# Shaping a small binder to the thioesterase THEM4

The target is a bacterial THEM4 acyl-coenzyme A thioesterase, a type of enzyme that cleaves acyl groups from coenzyme A. Its binding site combines an exposed β-strand, a helical surface and the loops around them.

Target sequence: MSDDPLAGDPGWIPTTLPHLLVGDPAAQLLGQPVGQAPVSVRWFKDEAGALVGKAWFGPRAEGPPGHAHGGSMAAVLDEAMGGAAWIAGHPVLAGEISVRFERSLPLLRSCRVSAAVGAVEGRKVRTSGRLVGPDGTVHATATGTFLTLTRGPRAT

Starting binder, 87 residues: GRVILRDQDGKEFIVYSDDPNPFSFVKVLYLYIQKNPELSKNYDLLEAKAKRKGNIHYAKAKFRHRKTGKIITREYVLILEDPKFLQ

Predicted complex (target, then binder):
């Protein structure tokens, strides 16, 4: 009722990621509305059309006392990077992912999430992501290599 | 479909999902940690990496004990049994 921790920055346009489902066990980590899942996330496109989001880490996302569990931060970054690839026209599956935890993140903060598509080489879509606190602190960074679902040889 | 995380001691953790988006190791790992009191209470996740081969992810996670600073590395296998991932 008071401040909405998932409200977008000025100029951000709400968006939804394709094929995102809510309610399965994996989606229990990320949900809406605020407070229903350990982490609440809302997605947008910024003024340049890039994928951005707001994330709020609630009490159920606690790892160290008063701070977000690293796994919850990683889940947000994974969703962001895969989503960025999808909205850029690359339906993908995860191939590789690496997450680094730079600084502990206090709970109950409105955090900014961003992800970008970098090099696209054949079926490989390289991505990066950042999770940034309201004061500009970078709390976690990630890279990923995703694999396009375009027609190819049968998966074996 | 069914997703099975198997730890290096052979214990299994099973998650069911109808999410058409590709599963990732980090989401399943977090659910596993939430259900493992020793890990959730005492360790911070420092790094998580996974590499996919077919319907299987081979993964490592590095943890640091919050009080002692001891670092452990655990290995996992993630098995995707959803029929659409087996095609």
């Amino acid at each position: 009722m008071s401040d909405d921790p998932l409200a977008g920055d000025p100029g951000w346009i709400p968006t939804t990621l394709p094929h995102l489902l809510v309610g399965d066990p994996a989606a229990q980590l990320l949900g809406q509305p605020v407070g229903q899942a350990p982490v609440s996330v809302r997605w947008f496109k910024d003024e340049a059309g890039a994928l951005v989001g707001k994330a709020w880490f609630g009490p159920r996302a606690e790892g160290p006392p008063g701070h977000a569990h690293g796994g919850s931060m990683a889940a947000v970054l994974d969703e962001a990077m895969g989503g960025a690839a999808w909205i850029a026209g690359h339906p993908v599956l995860a191939g590789e992912i690496s997450v680094r935890f730079e600084r502990s993140l206090p709970l109950l903060r409105s955090c900014r999430v961003s992800a970008a598509v970098g090099a696209v080489e054949g079926r490989k879509v390289r991505t990066s992501g950042r999770l940034v606190g309201p004061d500009g602190t970078v709390h976690a960074t990630a890279t990923g290599t995703f694999l396009t679902l375009t027609r190819g040889p049968r998966a074996t | 479909g069914r997703v099975i995380l198997r730890d290096q001691d052979g214990k299994e953790f099973i998650v069911y999902s109808d999410d058409p988006n590709p599963f990732s190791f980090v989401k399943v790992l977090y659910l596993y940690i939430q259900k493992n009191p020793e890990l959730s209470k005492n360790y911070d996740l420092l790094e998580a990496k996974a590499k996919r081969k077919g319907n299987i992810h081979y993964a490592k996670a590095k943890f640091r004990h919050r009080k002692t600073g001891k670092i452990i590395t655990r290995e996992y296998v993630l098995i995707l049994e959803d029929p659409k991932f087996l095609q």

The binder's first helix lies against the target's L29 and the stretch from H69 to E79, while its third strand runs alongside target residues G95 to F101. Every structure and effect on binding described here comes from computation, with no experiment behind it.

Each candidate adds one or more swaps to the best design so far and is compared with it. Swaps always name binder residues, and they carry forward only where stated.

## The rim of the interface

The first candidate is D44M, in the binder's third strand, where the aspartate grazes the target's P64. The swap is predicted to leave the binder on par with the starting design. Methionine brushes target S104, the binder shifts, and its Y16 gains a backbone hydrogen bond to target G23, with no net benefit.

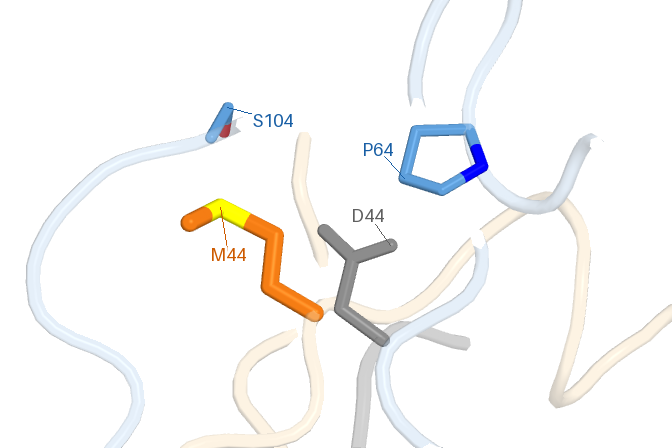
D44M near target P64 and S104, with the old side chain in gray, the new one in orange and target residues in blue. Each close-up shows one of several predicted models, with close polar atoms joined by dashes; some don't hold up in repeat predictions, and the text doesn't count them.

F85I changes a loop phenylalanine that lightly touches target L93. The modelled complex is likely no tighter or looser. Isoleucine makes no lasting contact, so the ring probably contributes little.

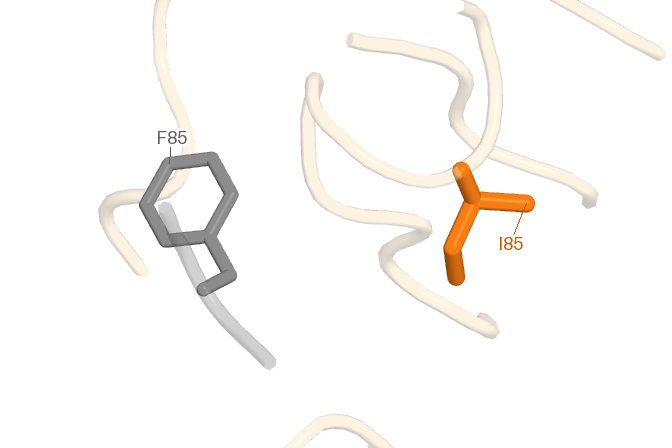
F85I, with the old binder laid onto the new pose and no target residue close enough to draw.

L31V shortens a helix leucine that rests against target L29. Predicted binding persists unchanged. Valine no longer reaches the target, which suggests that this hydrophobic contact is dispensable.

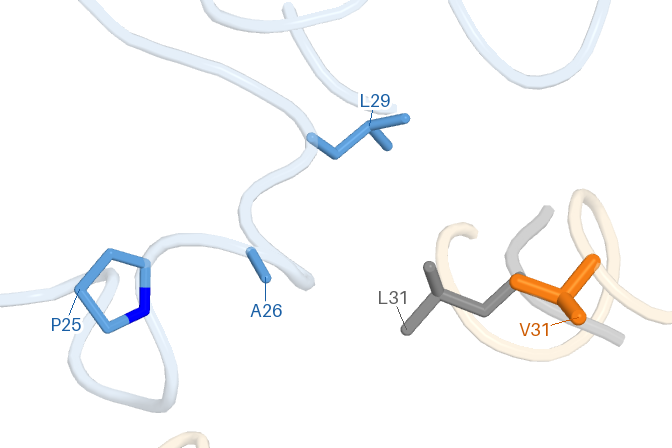
L31V beside target P25, A26 and L29.

P22V replaces a loop proline that has no consistent contact with the target. The computed interface is more stable, and this becomes the best design so far. Valine makes no consistent contact either, so the contacts do not explain the gain. Removing proline's rigid ring may let the loop settle differently.

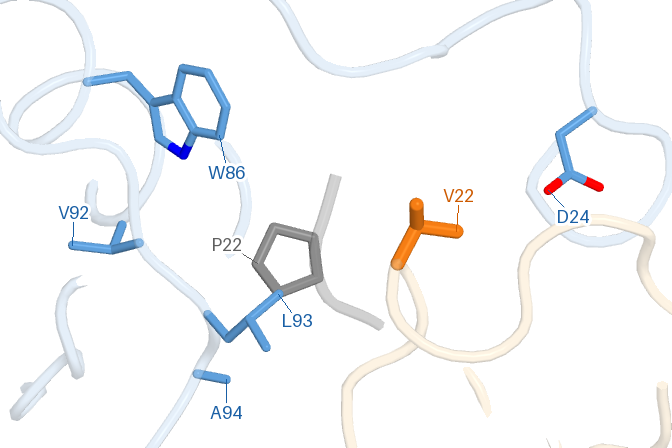
P22V with target D24, W86, V92, L93 and A94.

## The paired strands and nearby charges

The next candidate combines L31Y, A48V, K49Q and R52K. In the current model, binder L31 grazes target A26, A48 forms a backbone hydrogen bond with V99, and K49 lies against S98. Binder R52 rests on L93 and G95 and bonds to the G95 backbone.

Together the swaps are predicted to make the binder inferior to the best design so far. Tyrosine gains contacts with target A26, A27 and L29 and a hydrogen bond to the Q28 backbone. However, all three strand positions keep only glancing contact, and binder K27 loses target A75 and its salt bridge to D78. Weaker strand pairing may outweigh the new contacts, though no one swap can be blamed.

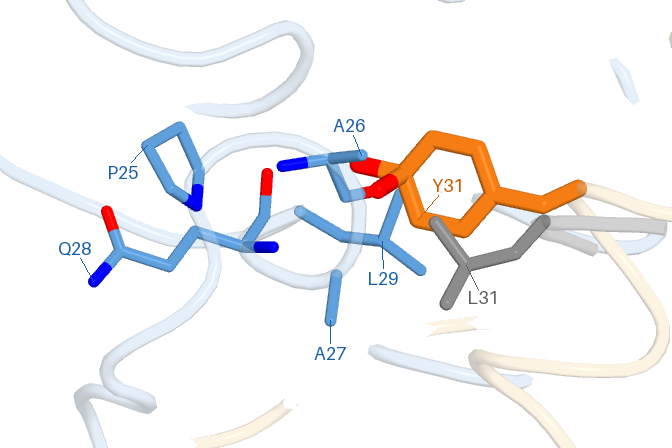
L31Y against target residues P25 to L29.

K51G removes a lysine side chain that lies along target E96 and forms a salt bridge with it. The modelled complex is likely looser. Glycine only skims G95 and E96, and binder V26 and K27 lose their contacts with target D78. Losing the charge pair is a plausible cause, perhaps compounded by a more flexible strand.

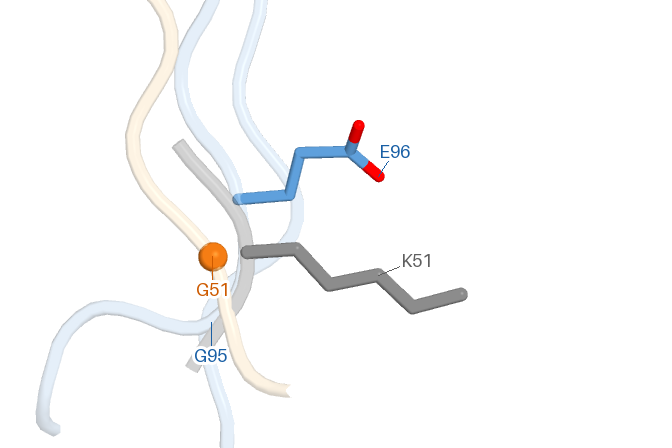
K51G opposite target G95 and E96.

K27Q, A48V, A50L and K51E come together. Binder K27 touches target A75 and forms salt bridges with D78 and E79, K51 pairs with E96, and the two alanines make backbone bonds to V99 and I97. Predicted binding deteriorates.

Both backbone bonds survive, but glutamine lies against target L29 and L30 instead of the acids, and glutamate hardly meets E96. Binder V26 also loses target I97, and R52 loses L93. The missing salt bridges, with a negative charge now facing E96, probably matter, although the swaps cannot be separated.

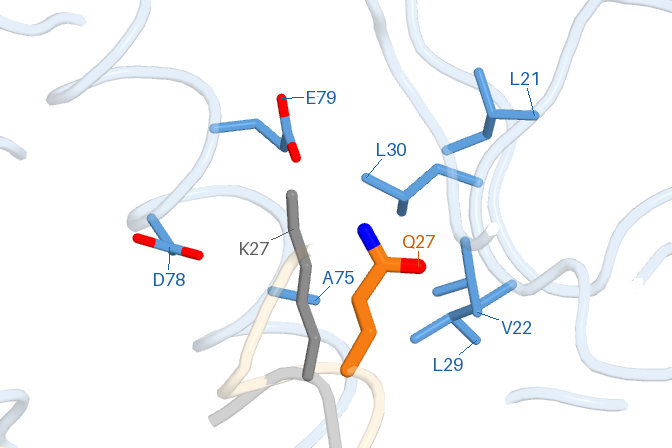
K27Q among target L29, L30, A75, D78 and E79.

R52K now appears alone, replacing the arginine that lies over target L93 and G95 and bonds to the G95 backbone. The interface is predicted to be less stable. The variant cannot be placed reliably on the target, so its contacts are uncertain. Since lysine keeps the positive charge, arginine's length or flat guanidinium group may be what counts.

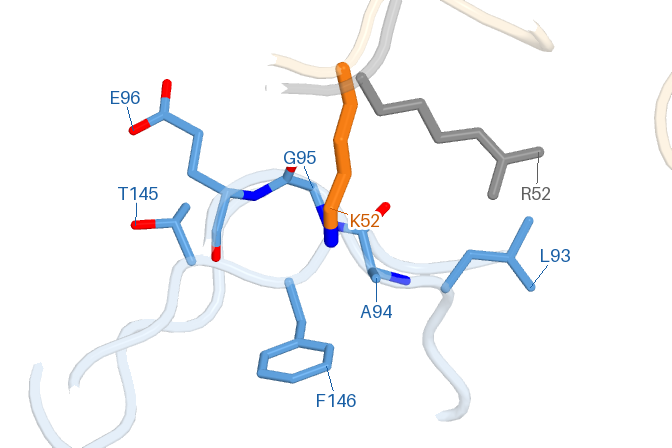
R52K laid onto the earlier design's pose, near target L93 to E96, T145 and F146.

K49E reverses the charge of the residue lying against target S98. This binder is expected to be on par with the best design so far. Glutamate keeps that contact, while binder F23 gains target A27 and R52 loses L93. Serine is uncharged, which may explain why either sign suits it.

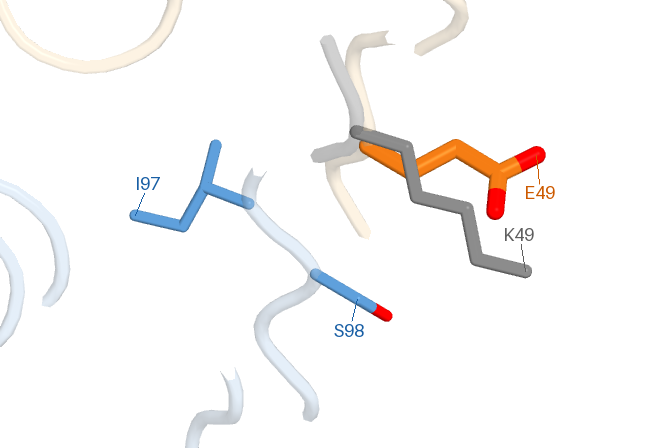
K49E beside target I97 and S98.

R66E reverses another charge, on a loop arginine that leans on target P64. The computed complex is likely looser. Glutamate only brushes P64 and P65; binder D44 comes against P64, and V26 loses target D78. The shorter side chain may cover the proline ring less well.

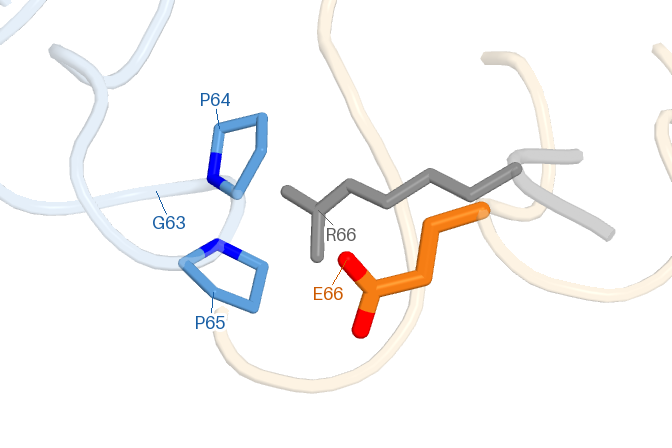
R66E near target G63, P64 and P65.

## The helix face and the strand beside it

V26A trims a helix valine nestled against target A74, D78 and I97. Predicted binding stays about the same. Alanine touches A74 and A75, so a smaller nonpolar group appears sufficient here.

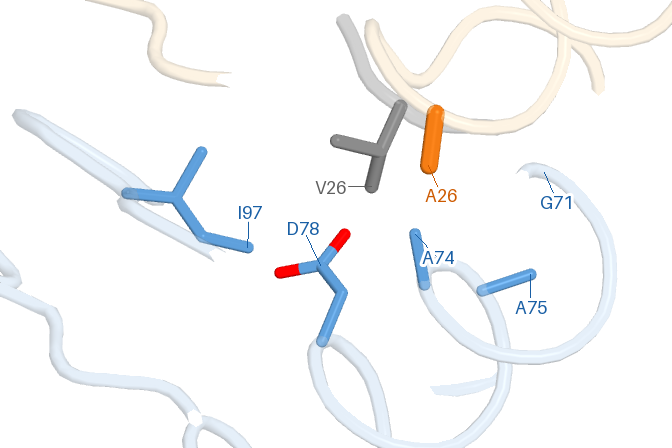
V26A with target G71, A74, A75, D78 and I97.

R52H puts an imidazole ring in place of the arginine over target L93 and G95. The modelled interface is less stable, and no trustworthy binding arrangement emerges. Histidine is flat but shorter and mostly neutral, so flatness alone seems not to replace arginine.

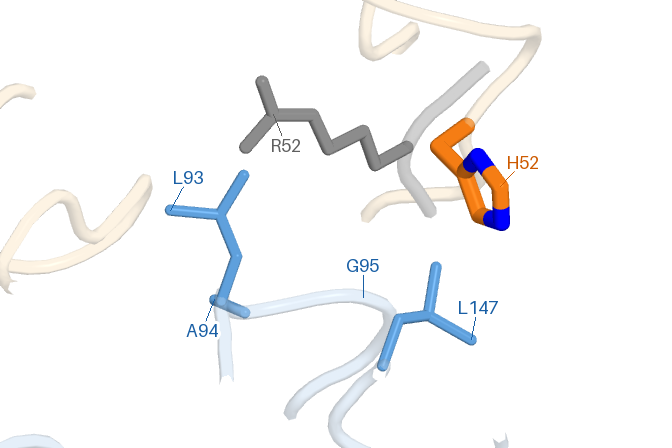
R52H near target L93, A94, G95 and L147.

Another candidate carries K27N, Q34N, E47I and R52Y. Binder K27 pairs with target D78 and E79, Q34 grazes R60, E47 forms a salt bridge with R100, and R52 meets L93 and G95. The set is predicted to give an inferior binder, whose position on the target is uncertain. It removes salt bridges from both helix and strand as well as the sensitive arginine, and any of these losses could contribute.

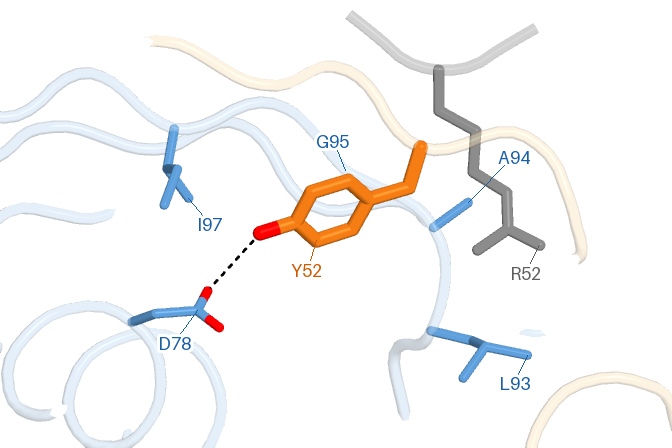
R52Y with target D78, L93, A94, G95 and I97.

V15T, E47L, K49H and R52A follow. Binder V15 has no regular target contact, while E47, K49 and R52 meet target R100, S98 and the L93 to G95 stretch, respectively. The complex is predicted to be far looser, again without a dependable placement. Stripping the R100 salt bridge and the arginine side chain may weaken both ends of the strand pairing, but individual effects are unresolved.

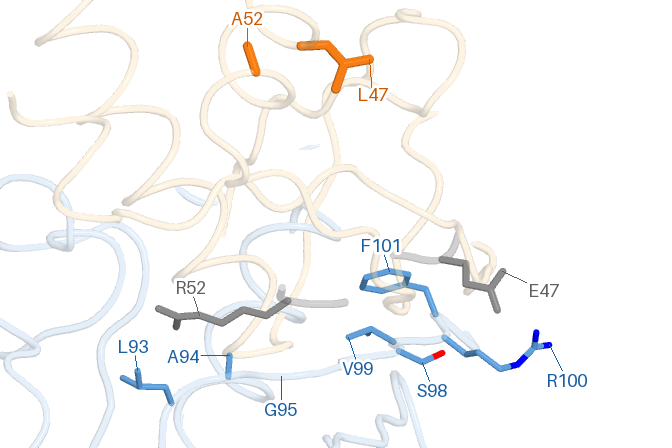
E47L and R52A laid onto the earlier design's pose, along target L93 to G95 and S98 to F101.

## The flanking strands, loop and helix edge

H57W enlarges a histidine in the binder's fourth strand that just reaches target A94. Predicted binding improves greatly, making this the best design so far. Tryptophan spreads over target A94, G95 and E96, although binder R52 loses L93. Alanine is small and glycine has no side chain, so the broad indole ring can probably lie close to the target's backbone and bury more surface.

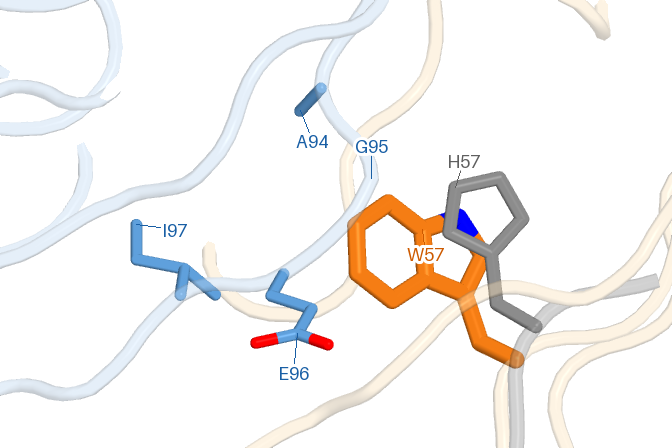
H57W with target A94, G95, E96 and I97.

L31K introduces a charge at the helix leucine, which in this model rests on target L29. The computed interface is less stable. Lysine finds no lasting partner, the binder shifts, and its K27 and Y30 also lose L29. Since valine is tolerated here, the likely problem is a charge that unsettles the helix beside a hydrophobic patch.

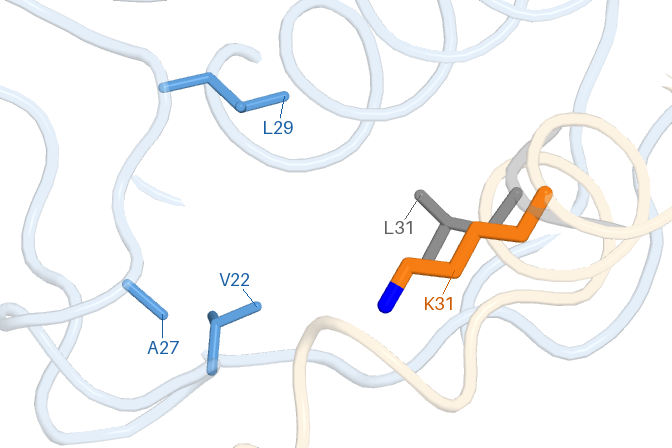
L31K near target V22, A27 and L29.

D19N, V22K, S24A and A50G arrive together. Binder D19 has no persistent contact, V22 now rests on target L20, S24 hydrogen-bonds to D78, and A50 makes a backbone bond to I97. The combination is predicted to make a superior binder and becomes the best design so far.

Asparagine brushes target D24, lysine skims H19, L20 and L93, and alanine sits lightly by D78, A94 and I97 without the hydrogen bond. Glycine keeps the backbone bond, and binder W57 gains target I97 as V26 loses it. Smaller side chains may give tryptophan room, and the loop's more positive charge may suit the nearby acids, but no swap can be credited alone.

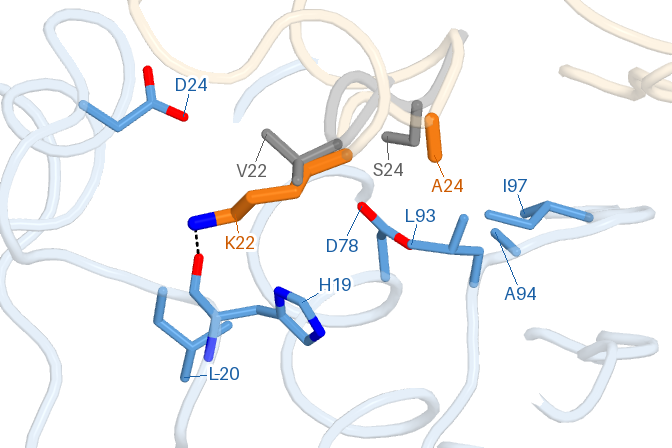
V22K and S24A with target H19, L20, D24, D78, L93, A94 and I97.

K70E reverses a charge in the binder's fifth strand that makes no sustained target contact. The modelled complex is likely no different. Glutamate also stays clear of the target, which probably explains the indifference.

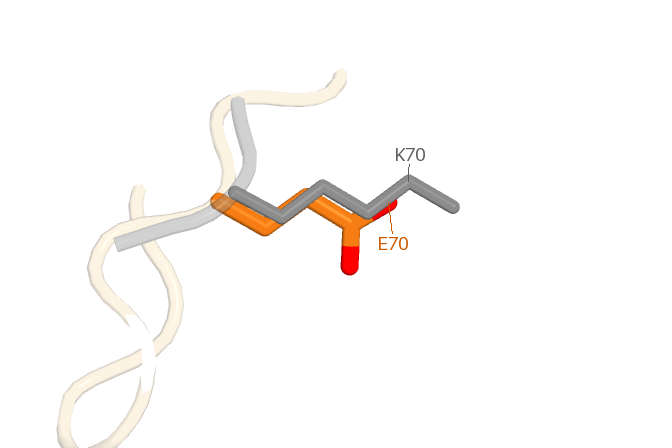
K70E, with no target residue close enough to draw.

## The interface as a whole

The best design overall carries D19N, P22K (by way of valine), S24A, A50G and H57W. It is predicted to bind far better than the starting design, and its interface is modelled with confidence.

Final binder: GRVILRDQDGKEFIVYSDNPNKFAFVKVLYLYIQKNPELSKNYDLLEAKGKRKGNIWYAKAKFRHRKTGKIITREYVLILEDPKFLQ

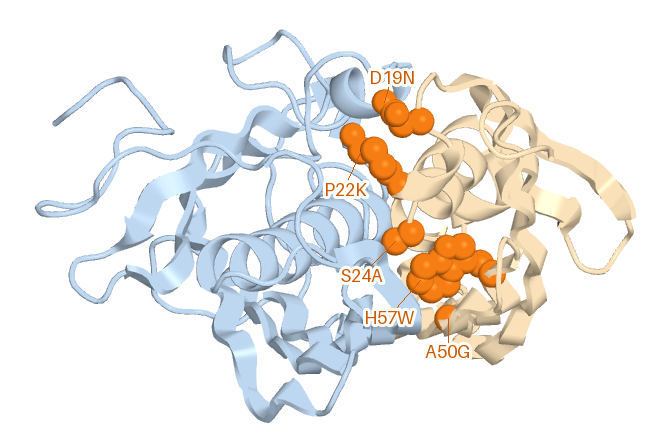
The final complex, with the target in pale blue, the binder in pale orange and side chains that differ from the start as orange spheres.

The predictions favor a binder that extends the target's sheet, with binder positions 46, 48, 50 and 52 making backbone bonds to target F101, V99, I97 and G95. Beside this pairing they favor tryptophan at 57, covering target A94 to I97, and arginine at 52, where every candidate with a replacement fares worse. Lysine is preferred to glycine at 51, although its E96 salt bridge is not evident in the final model. Arginine is preferred to glutamate at 66, against target P64.

On the binder's helix, the favored design keeps K27 facing target D78 and E79, and the aromatic Y30 against L29, H69, G71 and S72, though neither is tested alone. Modest nonpolar side chains suffice at 26 and 31, while 44, 49, 70 and 85 accept the swaps tried. The predictions argue against proline at 22, lysine at 31, and combinations that loosen the strand pairing or remove the positive charges facing the target's acids.